Binder design against Immunity protein 50 of a Bacillales polymorphic toxin system

Target, Immunity protein 50 (possibly a single domain of it): MIKNIGLITDELQNFSFADIKCISNFNLSFQKEFNVHSSLLDIDFIIEGNGNGYLVQFRFHNPQSISFESGGLYHQISLNIEDITERGWEKMKFEVEDYEENTLHFFCSEIEILSISETNYVI

Starting minibinder: GEDAEVFVSVTLNFPEPDGDGDEYIDATVNVSQYDDDDDDEVDEIFEEFEEKFEKVIEKLEEGKITFEEVMHKMFALMQEFMKEMEEASN

The two are predicted to dock like this:
Amino acid sequence: MIKNIGLITDELQNFSFADIKCISNFNLSFQKEFNVHSSLLDIDFIIEGNGNGYLVQFRFHNPQSISFESGGLYHQISLNIEDITERGWEKMKFEVEDYEENTLHFFCSEIEILSISETNYVI
Amino acid sequence: GEDAEVFVSVTLNFPEPDGDGDEYIDATVNVSQYDDDDDDEVDEIFEEFEEKFEKVIEKLEEGKITFEEVMHKMFALMQEFMKEMEEASN
């Protein structure tokens, strides 16, 4: 379950991951808490809906096996997120990938929406 | 704790296609000041990662590698860094 998905669905009632068109920002950070190191992957996606562009910031917790390659333009993406909890892998609950050009692929433990805002960013 | 501290951050910014710039990626590395009383092994890992990362950015600025190559190298370095930090923290 994606935490705070209501931030998107309140703005875009018929939101689908197919509405995500490109990436505008990619931030990978490392943090330390009580001698435990962890990582956060924050991706700003551009979403088109209702004739408007939206910038939505996703936070992916503890990303692993990150592949982010150019098969073309880095900012275009066809995103798929699959819940893989039933595979039984430790701490890996989601698989995130670009299913058309395979330019992005990783696993993570938690997905959360941090913000949504209108943008004039044009694809 | 109450205060998780970010000590390394890598940002890739994708300019708008029809902005005033070309289709290129701006890459920024931010390393916060580490505790100088930490484990010497951790300090050495930190310094090695910084040096490797700076070399990748230098090559990009010199035009010797593409942004695709930068992204590949940066992710490999970050994964290596995370593995080494986990080993040093055990």
């Amino acid at each position: 379950m994606i935490k705070n998905i209501g931030l998107i669905t309140d703005e875009l009632q018929n939101f689908s991951f197919a509405d995500i068109k490109c990436i505008s920002n990619f931030n990978l950070s490392f943090q330390k808490e009580f001698n435990v190191h962890s990582s956060l992957l924050d991706i700003d996606f551009i979403i088109e809906g209702n004739g408007n562009g939206y910038l939505v910031q996703f936070r992916f917790h503890n990303p692993q096996s990150i592949s982010f390659e150019s098969g073309g333009l880095y900012h275009q993406i066809s995103l798929n997120i699959e819940d893989i909890t039933e595979r039984g892998w430790e701490k890996m609950k989601f698989e995130v990938e670009d299913y058309e050009e395979n330019t992005l692929h990783f696993f993570c433990s938690e997905i959360e929406i941090l913000s949504i805002s209108e943008t004039n960013y044009v694809i | 704790g109450e205060d998780a501290e970010v000590f390394v951050s890598v940002t890739l910014n994708f300019p708008e296609p029809d902005g005033d710039g070309d289709e290129y990626i701006d890459a920024t590395v931010n390393v916060s000041q580490y505790d100088d009383d930490d484990d010497d092994e951790v300090d050495e890992i930190f310094e090695e990662f910084e040096e490797k990362f700076e070399k990748v950015i230098e090559k990009l600025e010199e035009g010797k590698i593409t942004f695709e190559e930068v992204m590949h190298k940066m992710f490999a370095l970050m994964q290596e860094f995370m593995k080494e930090m986990e080993e040093a923290s055990n």

All structures and effects described here are computed, and none has been confirmed by experiment.

1. In the starting binder, the first parent, loop residue Glu16 rests on the target's Tyr121, while Glu86 in helix 2 has no lasting contact. Hypothetically, would Glu16 to Pro with Glu86 to Ile make binding worse or better? Prediction: Better, and this mutant becomes the parent. Pro16 stays on Tyr121, and Ile86 meets the target's Phe30 and His37. Binder Glu5 gains a salt bridge to target Lys32. A stiffer loop and added hydrophobic contact could each help.

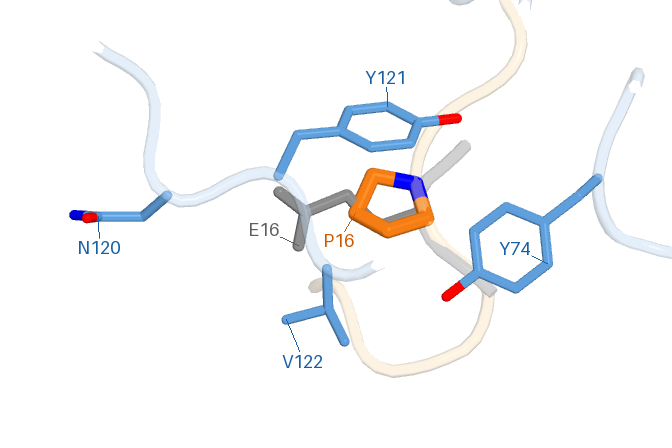
Glu16 to Pro near target Tyr74, Tyr121 and Val122, with the old side chain gray, the new one orange and target residues blue. Here and below, any dashes link polar atoms that lie close in one sampled model; the discussion ignores those that don't recur across predictions.

2. Binder Glu5, in strand 1, holds the target's Lys32 by backbone pairing and the salt bridge, and also contacts its Glu33 and Phe34. Binder Pro16 lies on target Tyr121. True or false: Glu5 to Lys with Pro16 to Glu weakens binding. Prediction: True, and the parent stays. Lys5 retains only Glu33, while Glu16 adds a hydrogen bond to the target's Val122 backbone. Losing the Lys32 contacts or the proline's rigidity may outweigh that gain.

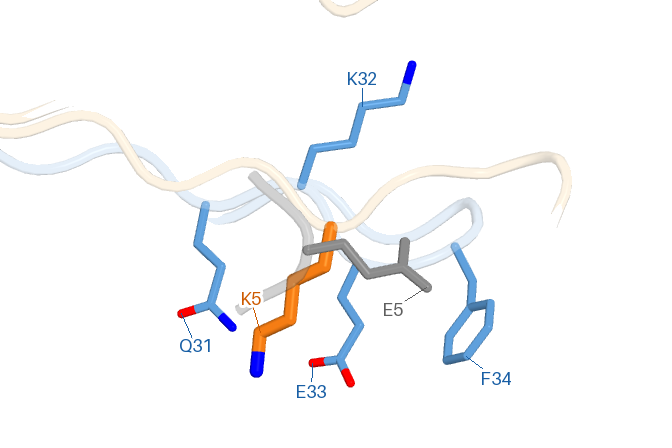
Glu5 to Lys beside target Gln31, Lys32, Glu33 and Phe34.

3. Binder Val6 pairs its backbone with the target's Lys32, while Phe67 and Glu68 in helix 2 lack steady contacts. What happens to binding with Val6 to Leu, Phe67 to His and Glu68 to Arg? Prediction: It probably stays level, so the parent is retained. Leu6 preserves the pairing and reaches target Phe30, His67 finds no partner, and Arg68 grazes the target loop around Ser70. These additions seem too peripheral to matter.

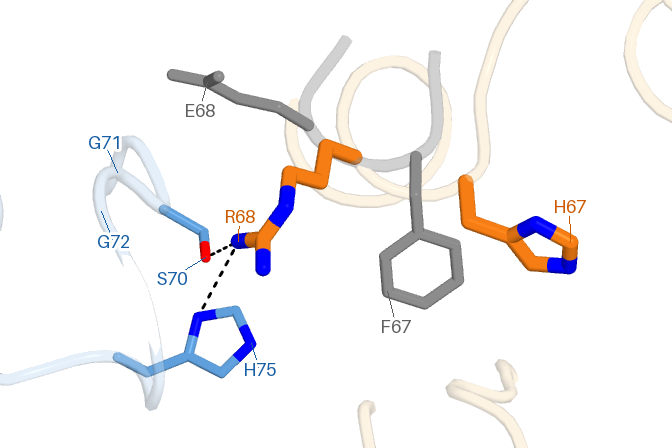
Glu68 to Arg and Phe67 to His near target Ser70, Gly71, Gly72 and His75, with the old binder laid onto the new pose.

4. In binder strand 1, Phe7 touches the target's Ser29, and Leu12 meets its Phe26 through both backbone and side chain. Phe7 to Met with Leu12 to Met: keep or toss? Prediction: Either, as binding is about the same, and the parent stays. Met7 pairs with target Phe30 and touches Lys32, while Met12 keeps only its backbone bond. Binder Glu5 loses its salt bridge and Val6 its pairing, so gains and losses may cancel.

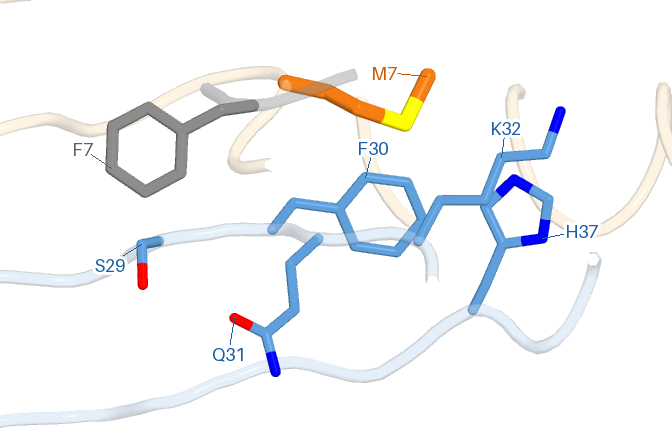
Phe7 to Met beside target Ser29, Phe30, Lys32 and His37.

5. Binder loop residue Glu23 skims the target's Gly72, Leu73 and His75, and binder Ile86 sits against its Phe30 and His37. Would Glu23 to Trp with Ile86 to Gly help or hurt binding? Prediction: It hurts, and the mutant is dropped. Trp23 settles on Leu73, but Gly86 makes no steady contact. Glycine removes a hydrophobic side chain and tends to loosen helices, making it the likelier cause, though neither replacement is tested alone.

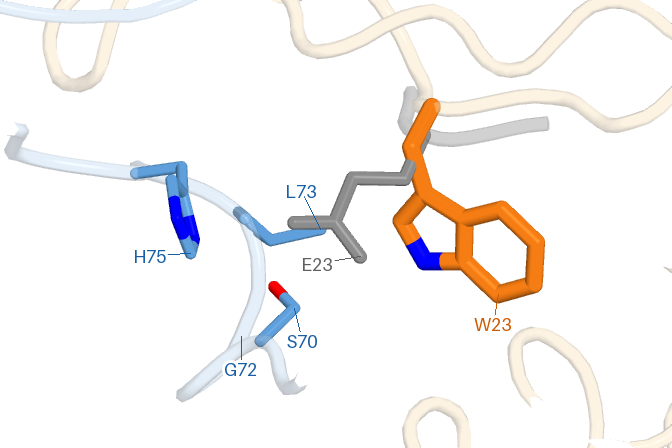
Glu23 to Trp near target Ser70, Gly72, Leu73 and His75.

6. Binder Glu5 engages target Lys32 through Phe34, Ser9 in the same strand touches target Ser29, and loop residue Pro17 lies against target Leu73 and Tyr74. True or false: Glu5 to Tyr, Ser9 to His and Pro17 to Leu together weaken binding. Prediction: True, by a wide margin, so the parent stands. The mutant has no reliable placement on the target, leaving no contacts to explain the loss or single out a replacement.

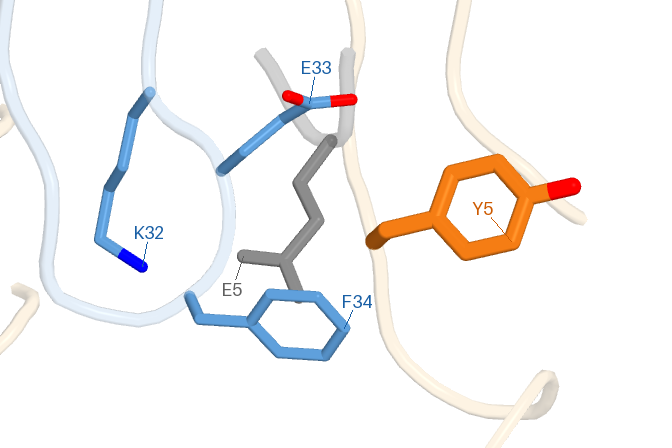
Glu5 to Tyr near target Lys32, Glu33 and Phe34, with the mutant laid onto the parent's pose.

7. Binder Pro17 contacts the target's Leu73 and Tyr74, and the binder's last residue, Asn90, brushes target Asn35. How does binding respond to Pro17 to Ala with Asn90 to Thr? Prediction: It probably holds level, and the parent is unchanged. Ala17 instead touches target Val122 and bonds to its backbone, binder Phe14 picks up Tyr74, and Thr90 has no steady partner. The loop apparently has more than one workable resting place.

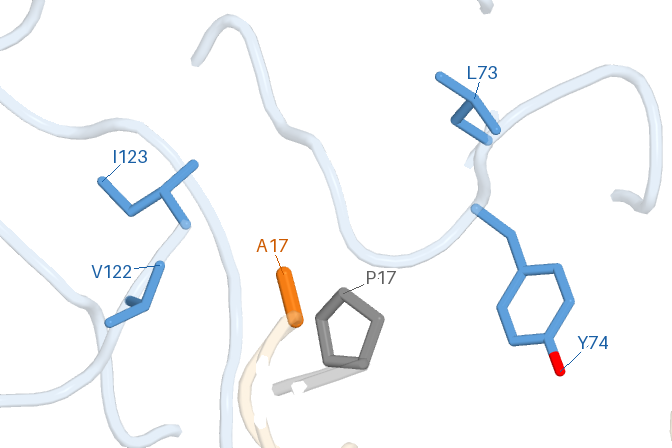
Pro17 to Ala among target Leu73, Tyr74, Val122 and Ile123.

8. Binder Glu23 lies lightly against the target's Gly72, Leu73 and His75. Glu23 to Met alone: keep or toss? Prediction: Either; binding hardly moves, and the parent remains. Met23 only grazes Gly72, while binder Pro17 trades target Leu73 for Ile123. A hydrophobic side chain probably earns little where so little of it is buried.

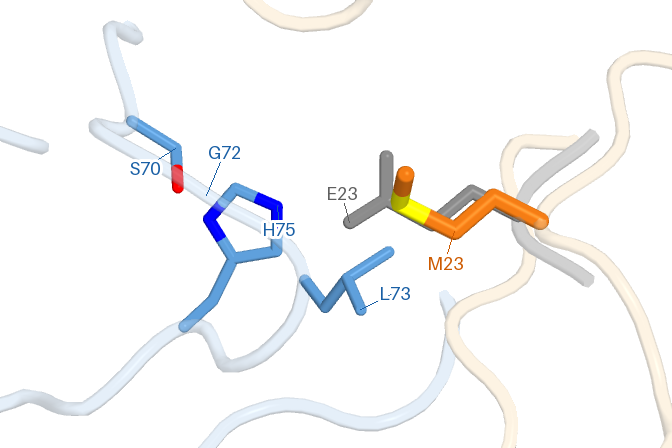
Glu23 to Met near target Ser70, Gly72, Leu73 and His75.

9. At opposite ends of binder strand 1, Glu5 forms its salt bridge with target Lys32 and Asn13 skims target Ser24 and Asn25. Hypothetically, would Glu5 to Asp with Asn13 to Leu make binding worse or better? Prediction: Worse, so the parent stays. No dependable arrangement emerges, and contacts cannot explain the result. Aspartate keeps the charge but is shorter and less suited to strands, which may matter, as may the leucine.

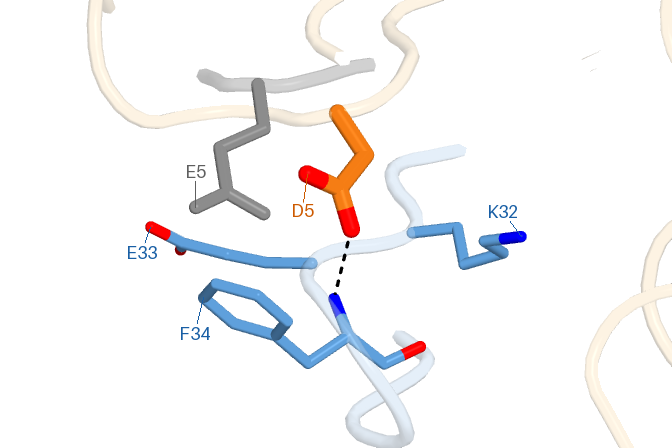
Glu5 to Asp beside target Lys32, Glu33 and Phe34.

10. Binder Ser9 touches the target's Ser29, and Met71 in helix 2 leans on its Phe68. True or false: Ser9 to Asp with Met71 to Leu weakens binding. Prediction: True, and the mutant is set aside. Both new residues keep those partners, although binder Glu5 loses its salt bridge and Pro17 leaves target Leu73. The local contacts offer no clear cause.

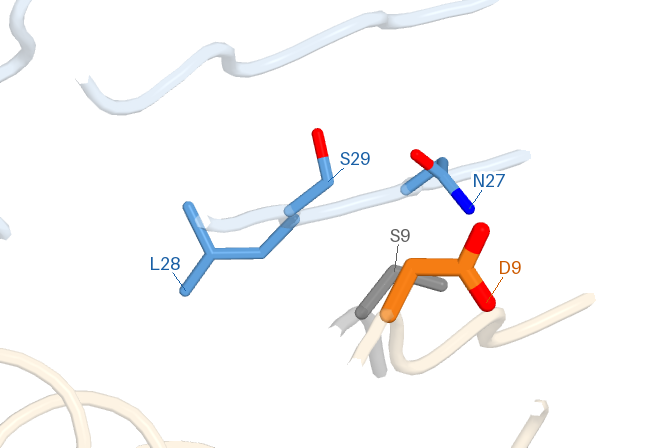
Ser9 to Asp beside target Asn27, Leu28 and Ser29.

11. Binder Glu23 has only glancing contact with the target's Gly72, Leu73 and His75. What happens to binding when Glu23 to Lys reverses its charge? Prediction: It probably stays level, and the parent carries on. Lys23 brushes target Ser70 and His75. With glutamate, methionine and lysine faring alike, charge here seems unimportant.

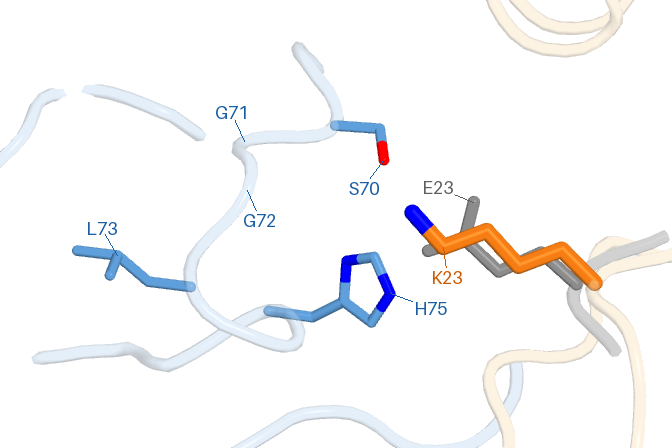
Glu23 to Lys near target Ser70, Gly72, Leu73 and His75.

12. Binder Val8, midway along strand 1, pairs with the backbone of target Phe30 and also packs against that residue. Binder Pro16 rests on target Tyr121. Val8 to Met with Pro16 to Tyr: keep or toss? Prediction: Toss; binding worsens. Both positions keep their partners, but binder Phe7 now pairs with Phe30, and Glu5's salt bridge and Val6's pairing with target Lys32 disappear. Losing strand-favoring valine may disturb the alignment, or losing proline may slacken the loop.

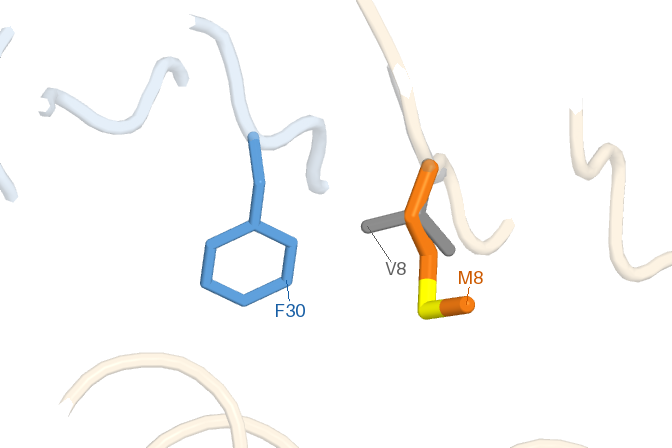
Val8 to Met beside target Phe30.

13. Binder Val8 holds target Phe30, while in helix 2 Phe67 has no steady partner and Ser89 touches target Lys32. Would Val8 to Pro, Phe67 to Trp and Ser89 to Ala help or hurt binding? Prediction: They hurt, and the parent is kept. The binder shifts, and Glu5 and Val6 lose their bonds to Lys32. Pro8 keeps a backbone bond to Phe30 without the packing, Trp67 remains unengaged, and Ala89 meets target His37. Proline, lacking an amide hydrogen, plausibly distorts the strand.

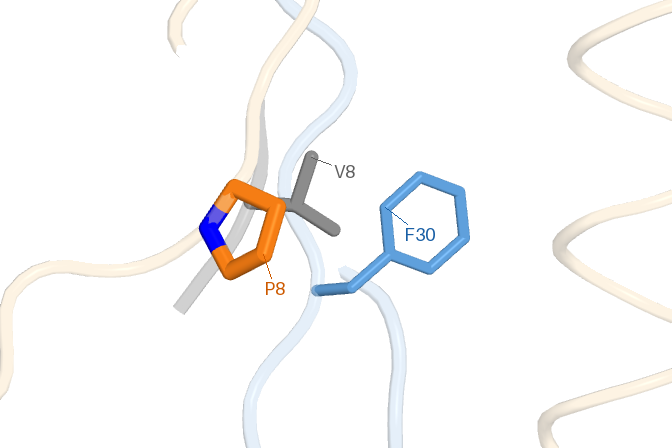
Val8 to Pro beside target Phe30.

14. Phe75, in binder helix 2, lies against the target's Phe26 and Ile66. True or false: Phe75 to Ile weakens binding. Prediction: False; binding becomes much stronger, and this mutant is the new parent. Ile75 keeps both partners and adds target Phe68. Binder Met71 reaches target Glu69, and Gln79 hydrogen-bonds to the backbone of target Ser65 and Ile66, while contacts with target Ser29 and Leu73 fade. This lone replacement earns the credit, probably because a smaller hydrophobic side chain lets the helix seat more closely.

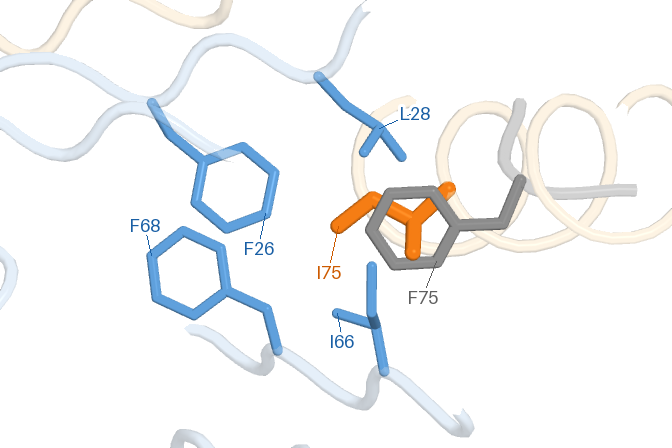
Phe75 to Ile among target Phe26, Leu28, Ile66 and Phe68.

15. Binder Leu12 pairs with and leans on target Phe26, loop residue Asp22 has no steady contact, and Glu68 now touches target Ser70. What happens to binding with Leu12 to Phe, Asp22 to Arg and Glu68 to Asp? Prediction: It probably improves, and all three pass into the parent. Phe12 keeps both Phe26 contacts, Arg22 stays unengaged, and Asp68 hydrogen-bonds to Ser70. Binder Val10 gains a backbone bond to target Asn27. Aromatic packing and the new bonds may contribute, but their shares cannot be separated.

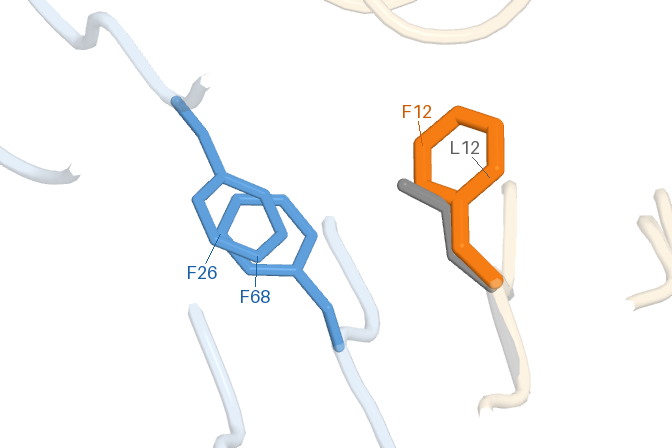
Leu12 to Phe beside target Phe26 and Phe68.

16. Binder Val8 pairs with target Phe30, and Asn13 hydrogen-bonds to the backbone of target Ser24. Val8 to Glu with Asn13 to Ser: keep or toss? Prediction: Toss; binding falls steeply. Glu8 keeps the pairing, and Ser13 bonds to target Asn25 instead. Binder Phe7 moves onto Phe30, while Val6, Val10 and Ile86 lose their links to target Lys32, Asn27 and His37, respectively. As in the other position 8 mutants, losing valine may unsettle the strand, here with the added cost of a charge beside an aromatic ring.

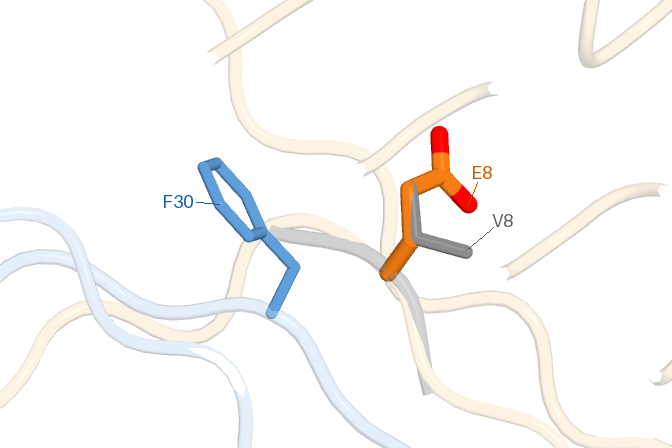
Val8 to Glu beside target Phe30.

The best design is mutant 15, predicted to bind far better than the start. It carries Leu12 to Phe, Glu16 to Pro, Asp22 to Arg, Glu68 to Asp, Phe75 to Ile and Glu86 to Ile.

Final sequence: GEDAEVFVSVTFNFPPPDGDGREYIDATVNVSQYDDDDDDEVDEIFEEFEEKFEKVIEKLEEGKITFDEVMHKMIALMQEFMKEMIEASN

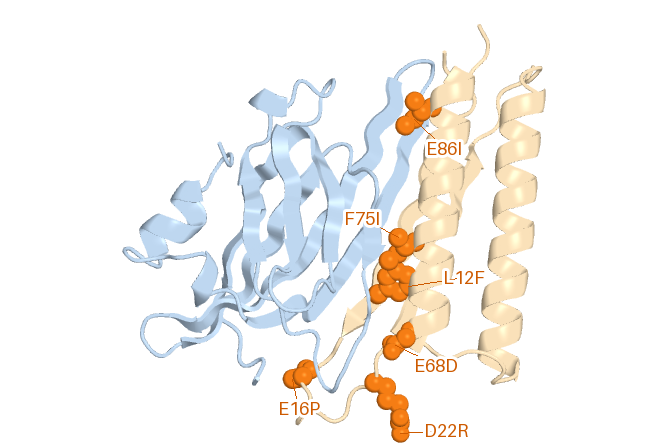
The whole final complex, with the target pale blue, the binder pale orange and side chains that differ from the start as orange spheres.

The predictions favor a binder strand, residues 6 to 14, that pairs with the target's strand from Lys32 back to Ser24. In the binder, they favor valine at 8, small polar residues at 9 and 11 for target Asn27, and hydrophobic residues at 12 and 14 for target Phe26, Ile23 and Phe68. Pro16 suits the loop beside target Tyr121.

They also favor a hydrophobic helix face, with binder positions 71, 75, 78, 81, 82, 85 and 86 covering target Phe26, Leu28, Phe30, Ile66 and Phe68. The clearest gain is compact isoleucine in place of phenylalanine at 75. Binder Asp68 and Gln79 add hydrogen bonds along the edge, while position 23 tolerates varied chemistry.

The predictions argue against glycine at binder position 86 and against replacing Glu5, Val8 or Pro16, although Glu5's salt bridge is absent from the final model. Each of these warnings rests on mutants with several replacements, so each remains tentative.